Biochemist: How does a binder grip a surface where greasy side chains and exposed backbone lie among carboxylates, which are costly to pull out of water? That is the problem at this site on a bacterial chorismate mutase.

The target sequence is: MAVRAIRGATQLDVDEREHLFARTRELVAEVLAQNEVDTEALISVVFTCTPDLTSDFPAAAAREMGLGDVPLLCAVEIAVPHALPRVVRLMAHADLDVPRGAVRHVYLHGATALRRDLAQ

The starting nanobody is: EVQLVESGGGLVQPGGSLRLSCAASGFYFAIFWMSWVRQAPGKGLEWIGRISARGKTNYNPSLKSLVTISRDNSKNTLYLQMNSLRAEDTATYYCARRASGRRRSDEDEIAALKYWGQGTTVTVSS

Predicted structure:
Amino acid sequence: MAVRAIRGATQLDVDEREHLFARTRELVAEVLAQNEVDTEALISVVFTCTPDLTSDFPAAAAREMGLGDVPLLCAVEIAVPHALPRVVRLMAHADLDVPRGAVRHVYLHGATALRRDLAQ
Amino acid sequence: EVQLVESGGGLVQPGGSLRLSCAASGFYFAIFWMSWVRQAPGKGLEWIGRISARGKTNYNPSLKSLVTISRDNSKNTLYLQMNSLRAEDTATYYCARRASGRRRSDEDEIAALKYWGQGTTVTVSS
């Protein structure tokens, strides 16, 4: 077992609470599934939203999934003018029994444009 | 709120088979590792096994040949198939869910379980 960082990102179609929650749940579930993460092994999750997303906190969606005992944080992404809009990112830390290079980073929907070294 | 409800217990003859079900609600079932535990009358808790979110199983070695754990994430349901039942398999059977956010330095499978169902009783008798 070693601590591993897992990156993830998704894109919203619209800044509405229910859509934000649905896309956040999808992203979290896929990150945990692709890396076979026991939720007890999650150490923390940091979410970021691009500045155009203000409808609610992605962490609230994770809390509703049952991850309320995991330290969660939400922050705003830096406001770079040419950055991809309506993006929710996460960085998760977990105890995993895999080499760092075997960690599966997850990019969904329009956020696949943010990945240069990953296939999706 | 987290709810786990076992069903399928009852009286079965020695050598028989039984499938137990556990209906889950109040959380996103598909991301959680789930476990089965049993308690024979007058005995302590005995861990049966666990199943990962994607269906990978790990069993108590002493029970491995007798049980199969499976899940249907679309129905939020966990299953325990038991075969070749013996009188010593008479027990209350519980499904349980792990806590989230707890570090895995604790190797105790039962101590890791935070949410429990009410249990379903299996009696193996002629």

Structural biologist: All the structures and binding outcomes here are computed, and none is measured. Numbering is sequential along each chain, without an antibody scheme. Initially, the binder's CDR1 loop covers target Ala29, Leu32, Met65 and Leu67, CDR2 meets target Ala33, and CDR3 runs past target Asp38, Glu40, Asp69 and Asp95.

Biochemist: The start is our first reference. What about phenylalanine 27 to serine in CDR1, with arginine 97 to lysine in CDR3?

Structural biologist: That comes out far behind in the prediction. The old residues only graze target Met65 and Gly66, and the new ones make no lasting contact. Such small losses don't explain the result.

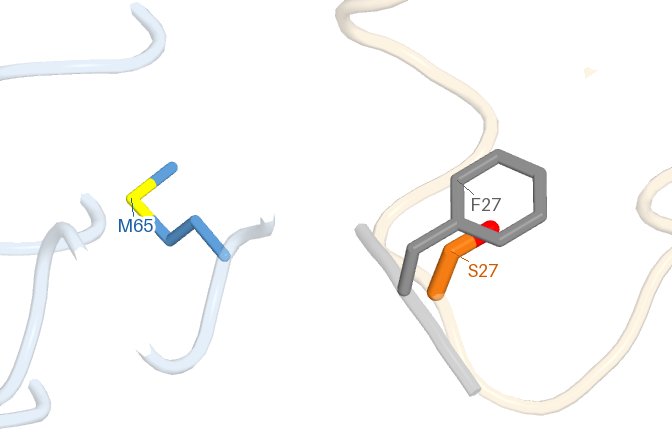
Phenylalanine 27 to serine near target Met65, with the old side chain gray, the new one orange and the target blue. These views use one predicted model apiece and draw its polar contacts as dashes; only those that persist from model to model count as bonds in the text.

Biochemist: And arginine 98 to asparagine, serine 100 to lysine and arginine 104 to isoleucine, all in CDR3?

Structural biologist: They are computed to be strongly unfavorable. In the reference, both arginines pair with target Asp38, and binder Ser100 hydrogen-bonds to the backbone of target Gly66. The variant cannot be placed reliably, so lost charge pairing is only a plausible cause.

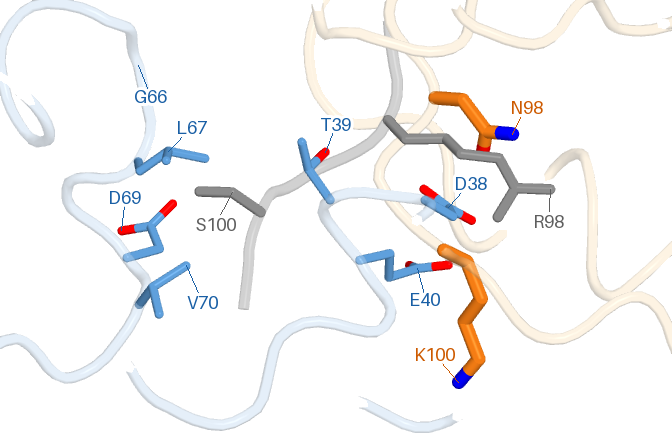
Serine 100 to lysine and arginine 98 to asparagine, overlaid on the reference pose near target Asp38, Glu40 and Gly66.

Biochemist: How about phenylalanine 32 to valine in CDR1, with serine 100 to glycine and arginine 102 to glycine?

Structural biologist: The modelled interface deteriorates sharply, leaving no trustworthy pose. Binder Phe32 originally covers target Thr39, Gly66 and Leu67, while binder Arg102 bonds backbone to backbone with target Glu40. Valine offers less surface, and glycines may loosen CDR3.

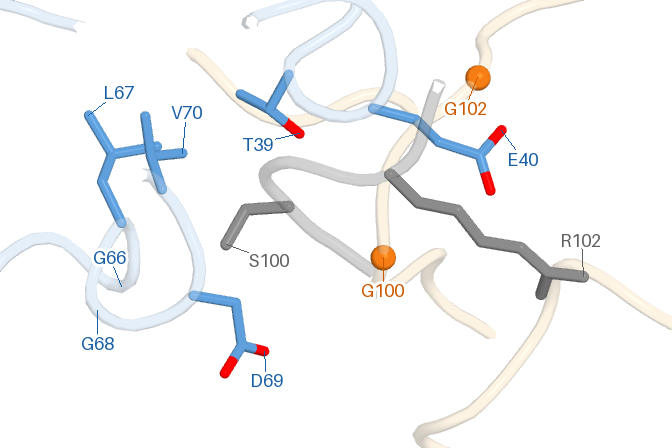
Serine 100 to glycine and arginine 102 to glycine, overlaid on the reference pose near target Glu40, Gly66 and Leu67.

Biochemist: What of tyrosine 28 to leucine in CDR1, arginine 98 to tyrosine and serine 100 to aspartate?

Structural biologist: This trial falls far behind in the prediction, with its placement uncertain. Binder Tyr28 normally rests against target Arg25, Ala29 and Met65. Besides altering that residue, the trial removes a cation and adds an anion near target acids, probably a poor match.

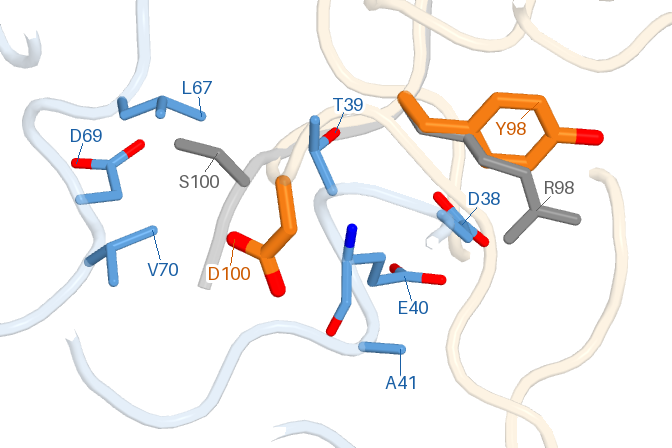
Serine 100 to aspartate and arginine 98 to tyrosine, overlaid on the reference pose near target Asp38, Glu40 and Asp69.

Biochemist: And tryptophan 33 to phenylalanine in CDR1, with arginine 103 to alanine in CDR3?

Structural biologist: The prediction is about level, so the reference stays. The smaller ring still covers target Val37 and Asp38. Binder Arg102 takes over position 103's salt bridge to target Asp95, which may compensate.

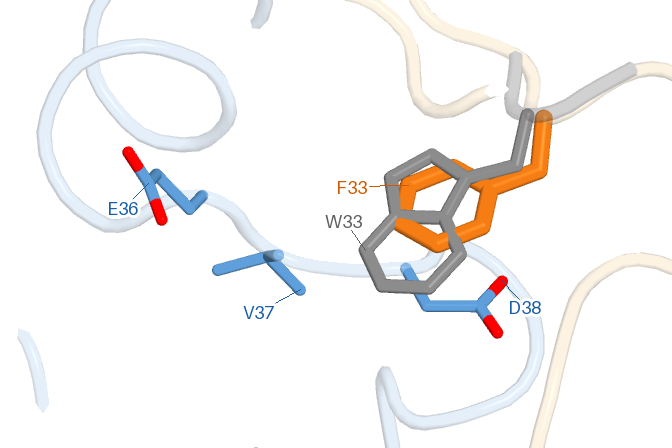
Tryptophan 33 to phenylalanine beside target Glu36, Val37 and Asp38.

Biochemist: What happens with arginine 97 to lysine and serine 100 to arginine?

Structural biologist: The pair is computed to be very unfavorable. Binder Arg100 reaches target Asp69 and Val70 in place of Gly66 and Leu67, while binder Lys97 finds no steady partner. CDR3 loses its backbone bonds to target Thr39 and Glu40 and its bridge to Asp95, suggesting that the bulkier residue unseats the loop.

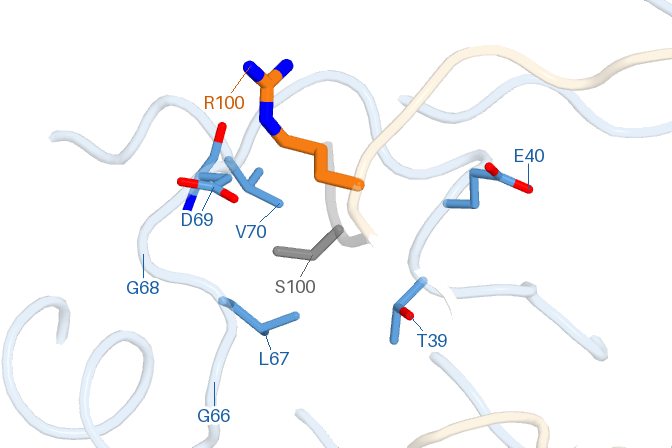
Serine 100 to arginine among target Gly66, Leu67, Asp69 and Val70.

Biochemist: How about lysine 56 to isoleucine in CDR2, arginine 98 to valine and arginine 104 to lysine?

Structural biologist: The modelled interface deteriorates greatly. The arginines' salt bridges to target Asp38 and Glu40 vanish, the binder shifts, and CDR3 loses hydrogen bonds to the target backbone. New CDR2 contacts with target Glu36, including isoleucine packing, apparently cannot compensate.

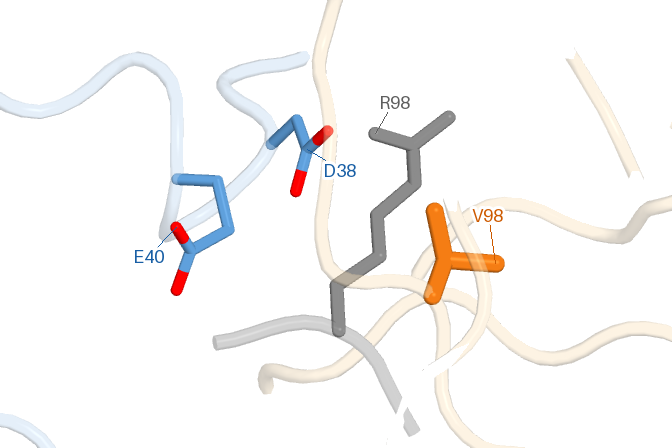
Arginine 98 to valine near target Asp38 and Glu40.

Biochemist: And arginine 98 to lysine, arginine 104 to lysine and alanine 112 to leucine, all in CDR3?

Structural biologist: That comes out ahead in the prediction and becomes the reference. Binder Lys98 keeps the bridge to target Asp38, Lys104 makes no stable contact, and Leu112, like alanine, only brushes target Glu40. The bridge to target Asp95 also goes, so the contacts leave the gain unexplained.

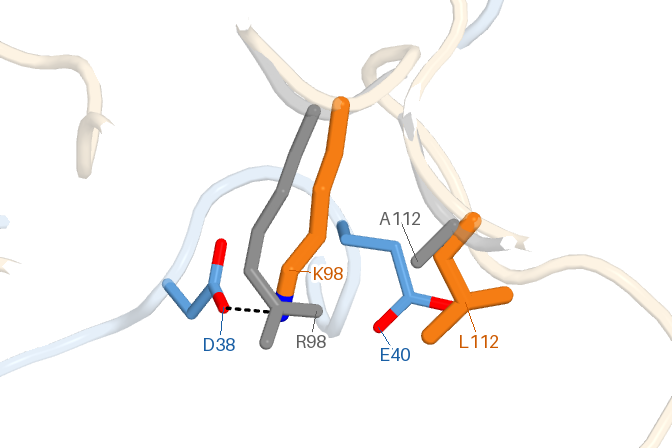
Arginine 98 to lysine and alanine 112 to leucine near target Asp38 and Glu40.

Biochemist: From there, what do lysine 98 to isoleucine and glycine 101 to serine do?

Structural biologist: They put the design far behind in the prediction. Isoleucine cannot pair with target Asp38, and serine loses glycine's backbone bond to target Thr39. Neighboring bonds to target Glu40 and Gly66 go too, as though CDR3's contacts depend on one another.

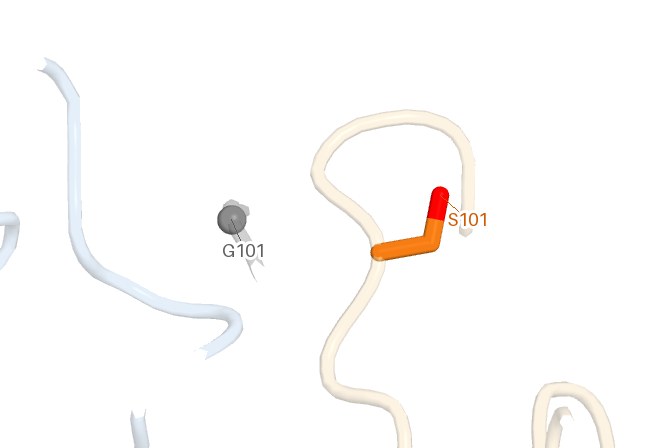
Glycine 101 to serine, with the earlier binder overlaid on the new pose and no target residue within drawing range.

Biochemist: What about glycine 101 to serine with lysine 56 to isoleucine and, in CDR3, lysine 114 to arginine?

Structural biologist: This set is computed to be unfavorable. Isoleucine leans on target Glu36, but position 114 loses its bridge to target Asp69. Serine lies against that aspartate and again lacks the bond to target Thr39, so a side chain may disturb the backbone fit.

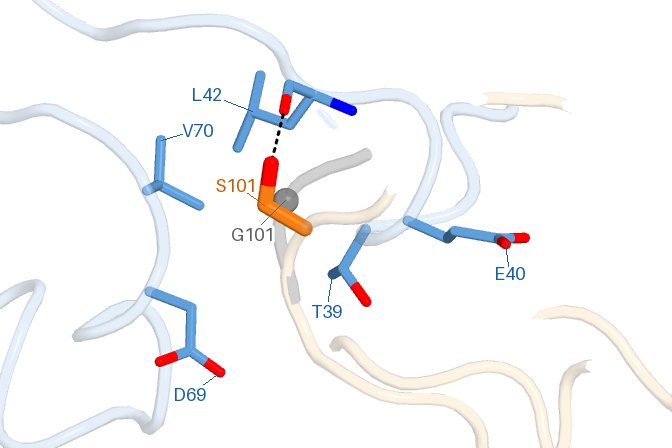
Glycine 101 to serine near target Thr39, Glu40 and Asp69.

Biochemist: And lysine 98 to asparagine, alanine 99 to arginine and tyrosine 115 to glutamate, within CDR3?

Structural biologist: The modelled interface deteriorates. Asparagine hydrogen-bonds to target Glu40 but gives up the Asp38 bridge. Binder Arg99 only skims the target, as alanine does, and Glu115 loses a faint touch on target Asp69. A positive charge next door seemingly cannot replace the one at 98.

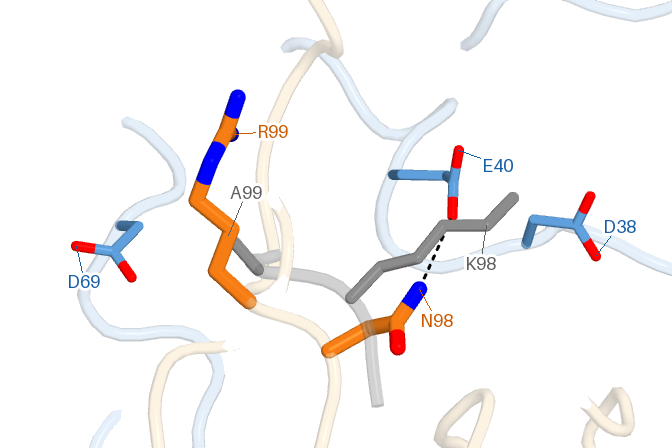
Lysine 98 to asparagine and alanine 99 to arginine near target Asp38, Glu40 and Asp69.

Biochemist: How do tryptophan 33 to phenylalanine, alanine 53 to leucine in CDR2 and lysine 114 to glutamate fare?

Structural biologist: Together they are computed to be favorable, and all enter the reference. Leucine reaches target Leu32 and Ala33, where alanine has no steady contact. Phenylalanine keeps the ring packing, without tryptophan's hydrogen bond to the target Val37 backbone. Glutamate swaps a salt bridge for a like charge beside target Asp69, a cost that the new hydrophobic contact may outweigh.

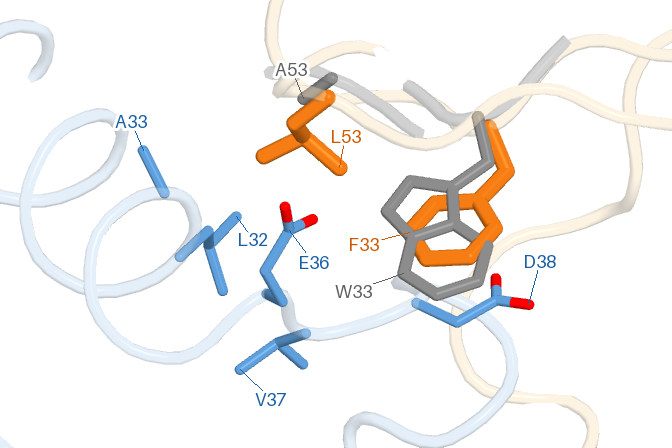
Tryptophan 33 to phenylalanine and alanine 53 to leucine near target Leu32, Ala33, Val37 and Asp38.

Biochemist: What of tyrosine 28 to threonine, arginine 103 to lysine and leucine 112 to phenylalanine?

Structural biologist: This trial comes out behind in the prediction. Threonine keeps the backbone bond to target Met65 but misses target Arg25. Lysine touches target Asp95 without the salt bridge that arginine makes in this reference, and position 112 still only grazes target Glu40. Shorter reach at 28 or 103 could be responsible.

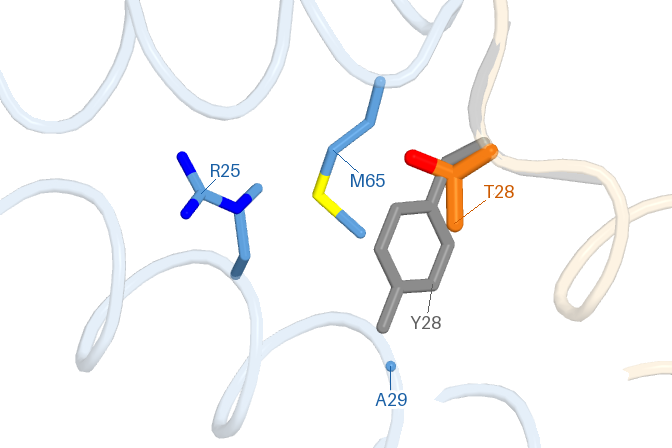
Tyrosine 28 to threonine near target Arg25, Ala29 and Met65.

Biochemist: And arginine 54 to isoleucine in CDR2, with glutamate 114 to arginine?

Structural biologist: The modelled interface improves, and both substitutions carry forward. Isoleucine sheds a hydrogen bond to the target Ala33 backbone but still lies against Ala33 and Glu36. Binder Arg114 replaces repulsion with a bridge to target Asp69, and binder Lys56 now pairs with target Glu36. Better charge matching is a likely reason.

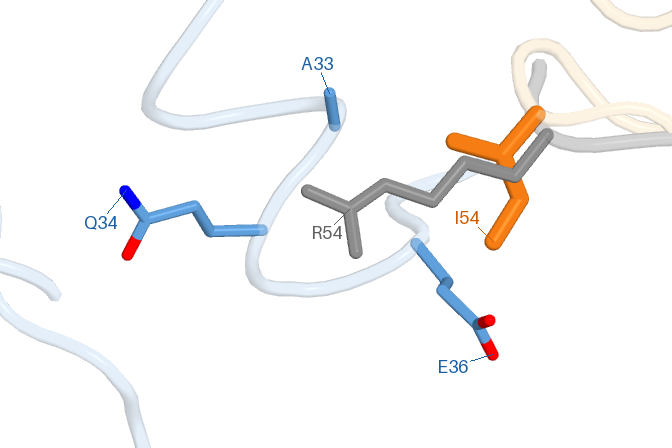
Arginine 54 to isoleucine beside target Ala33, Gln34 and Glu36.

Biochemist: What happens with leucine 53 to alanine and leucine 112 to alanine?

Structural biologist: The prediction places that far behind. Position 53 loses its packing against target Leu32, Ala33 and Glu36, while 112 stays marginal. CDR3 gains bridges to target Glu40 but loses the one to Asp95. The contacts point toward binder Leu53, though the trial doesn't isolate it.

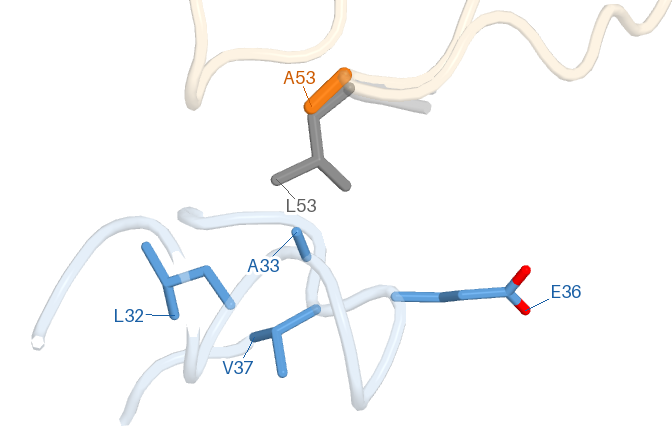
Leucine 53 to alanine near target Leu32, Ala33 and Glu36.

Biochemist: How about lysine 98 to valine and arginine 114 to aspartate?

Structural biologist: Those are computed to be highly unfavorable. Their bridges to target Asp38 and Asp69 disappear, and the new aspartate faces a like charge. Binder Arg50 picks up target Asp38, apparently without making up the loss.

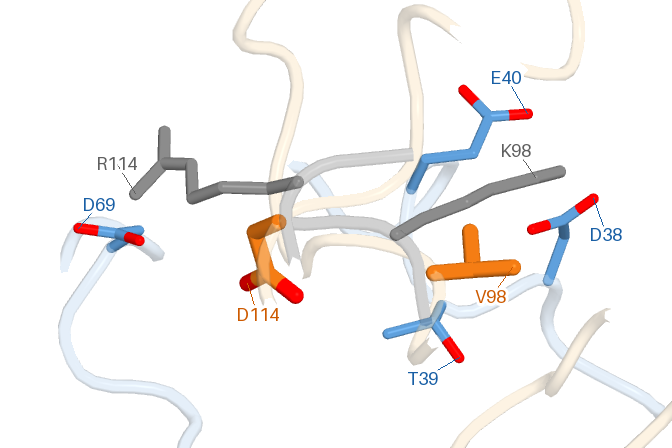
Lysine 98 to valine and arginine 114 to aspartate near target Asp38, Glu40 and Asp69.

Biochemist: Which design is best overall?

Structural biologist: The current reference, far ahead of the start in the prediction and with a confidently modelled interface. It carries Phe33, Leu53, Ile54, Lys98, Lys104, Leu112 and Arg114.

Its sequence is: EVQLVESGGGLVQPGGSLRLSCAASGFYFAIFFMSWVRQAPGKGLEWIGRISLIGKTNYNPSLKSLVTISRDNSKNTLYLQMNSLRAEDTATYYCARKASGRRKSDEDEIALLRYWGQGTTVTVSS

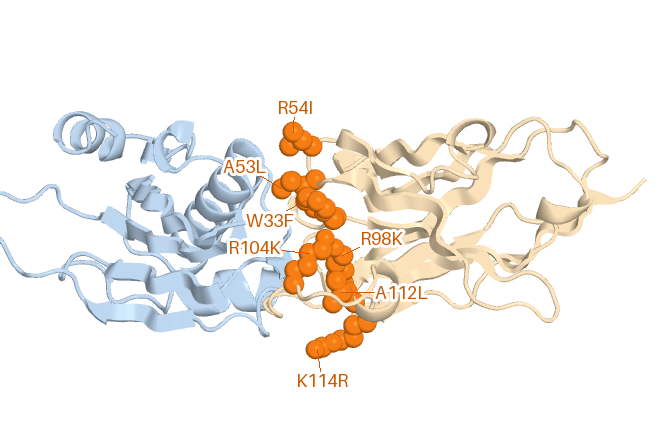
The whole complex, with the target pale blue, the binder pale orange and side chains that differ from the start as orange spheres.

Biochemist: So what does this target want from a binder?

Structural biologist: Every trial combines substitutions, so individual roles are inferred. The predictions favor hydrophobic cover from CDR1 and CDR2: binder Tyr28, Ile31 and Phe32 around target Met65 to Leu67, an aromatic at 33 over target Val37, and Leu53 and Ile54 around target Ala33.

They also favor well-placed cations, most consistently lysine or arginine at 98 against target Asp38. Binder Lys56, Arg103 and Arg114 meet target Glu36, Asp95 and Asp69, respectively, though these pairings look more negotiable. Small Ser100 and Gly101 appear to let CDR3 hydrogen-bond to the target backbone.

The predictions argue against a neutral residue at 98, replacing Ser100 or Gly101, and shrinking Tyr28, Phe32 or Leu53.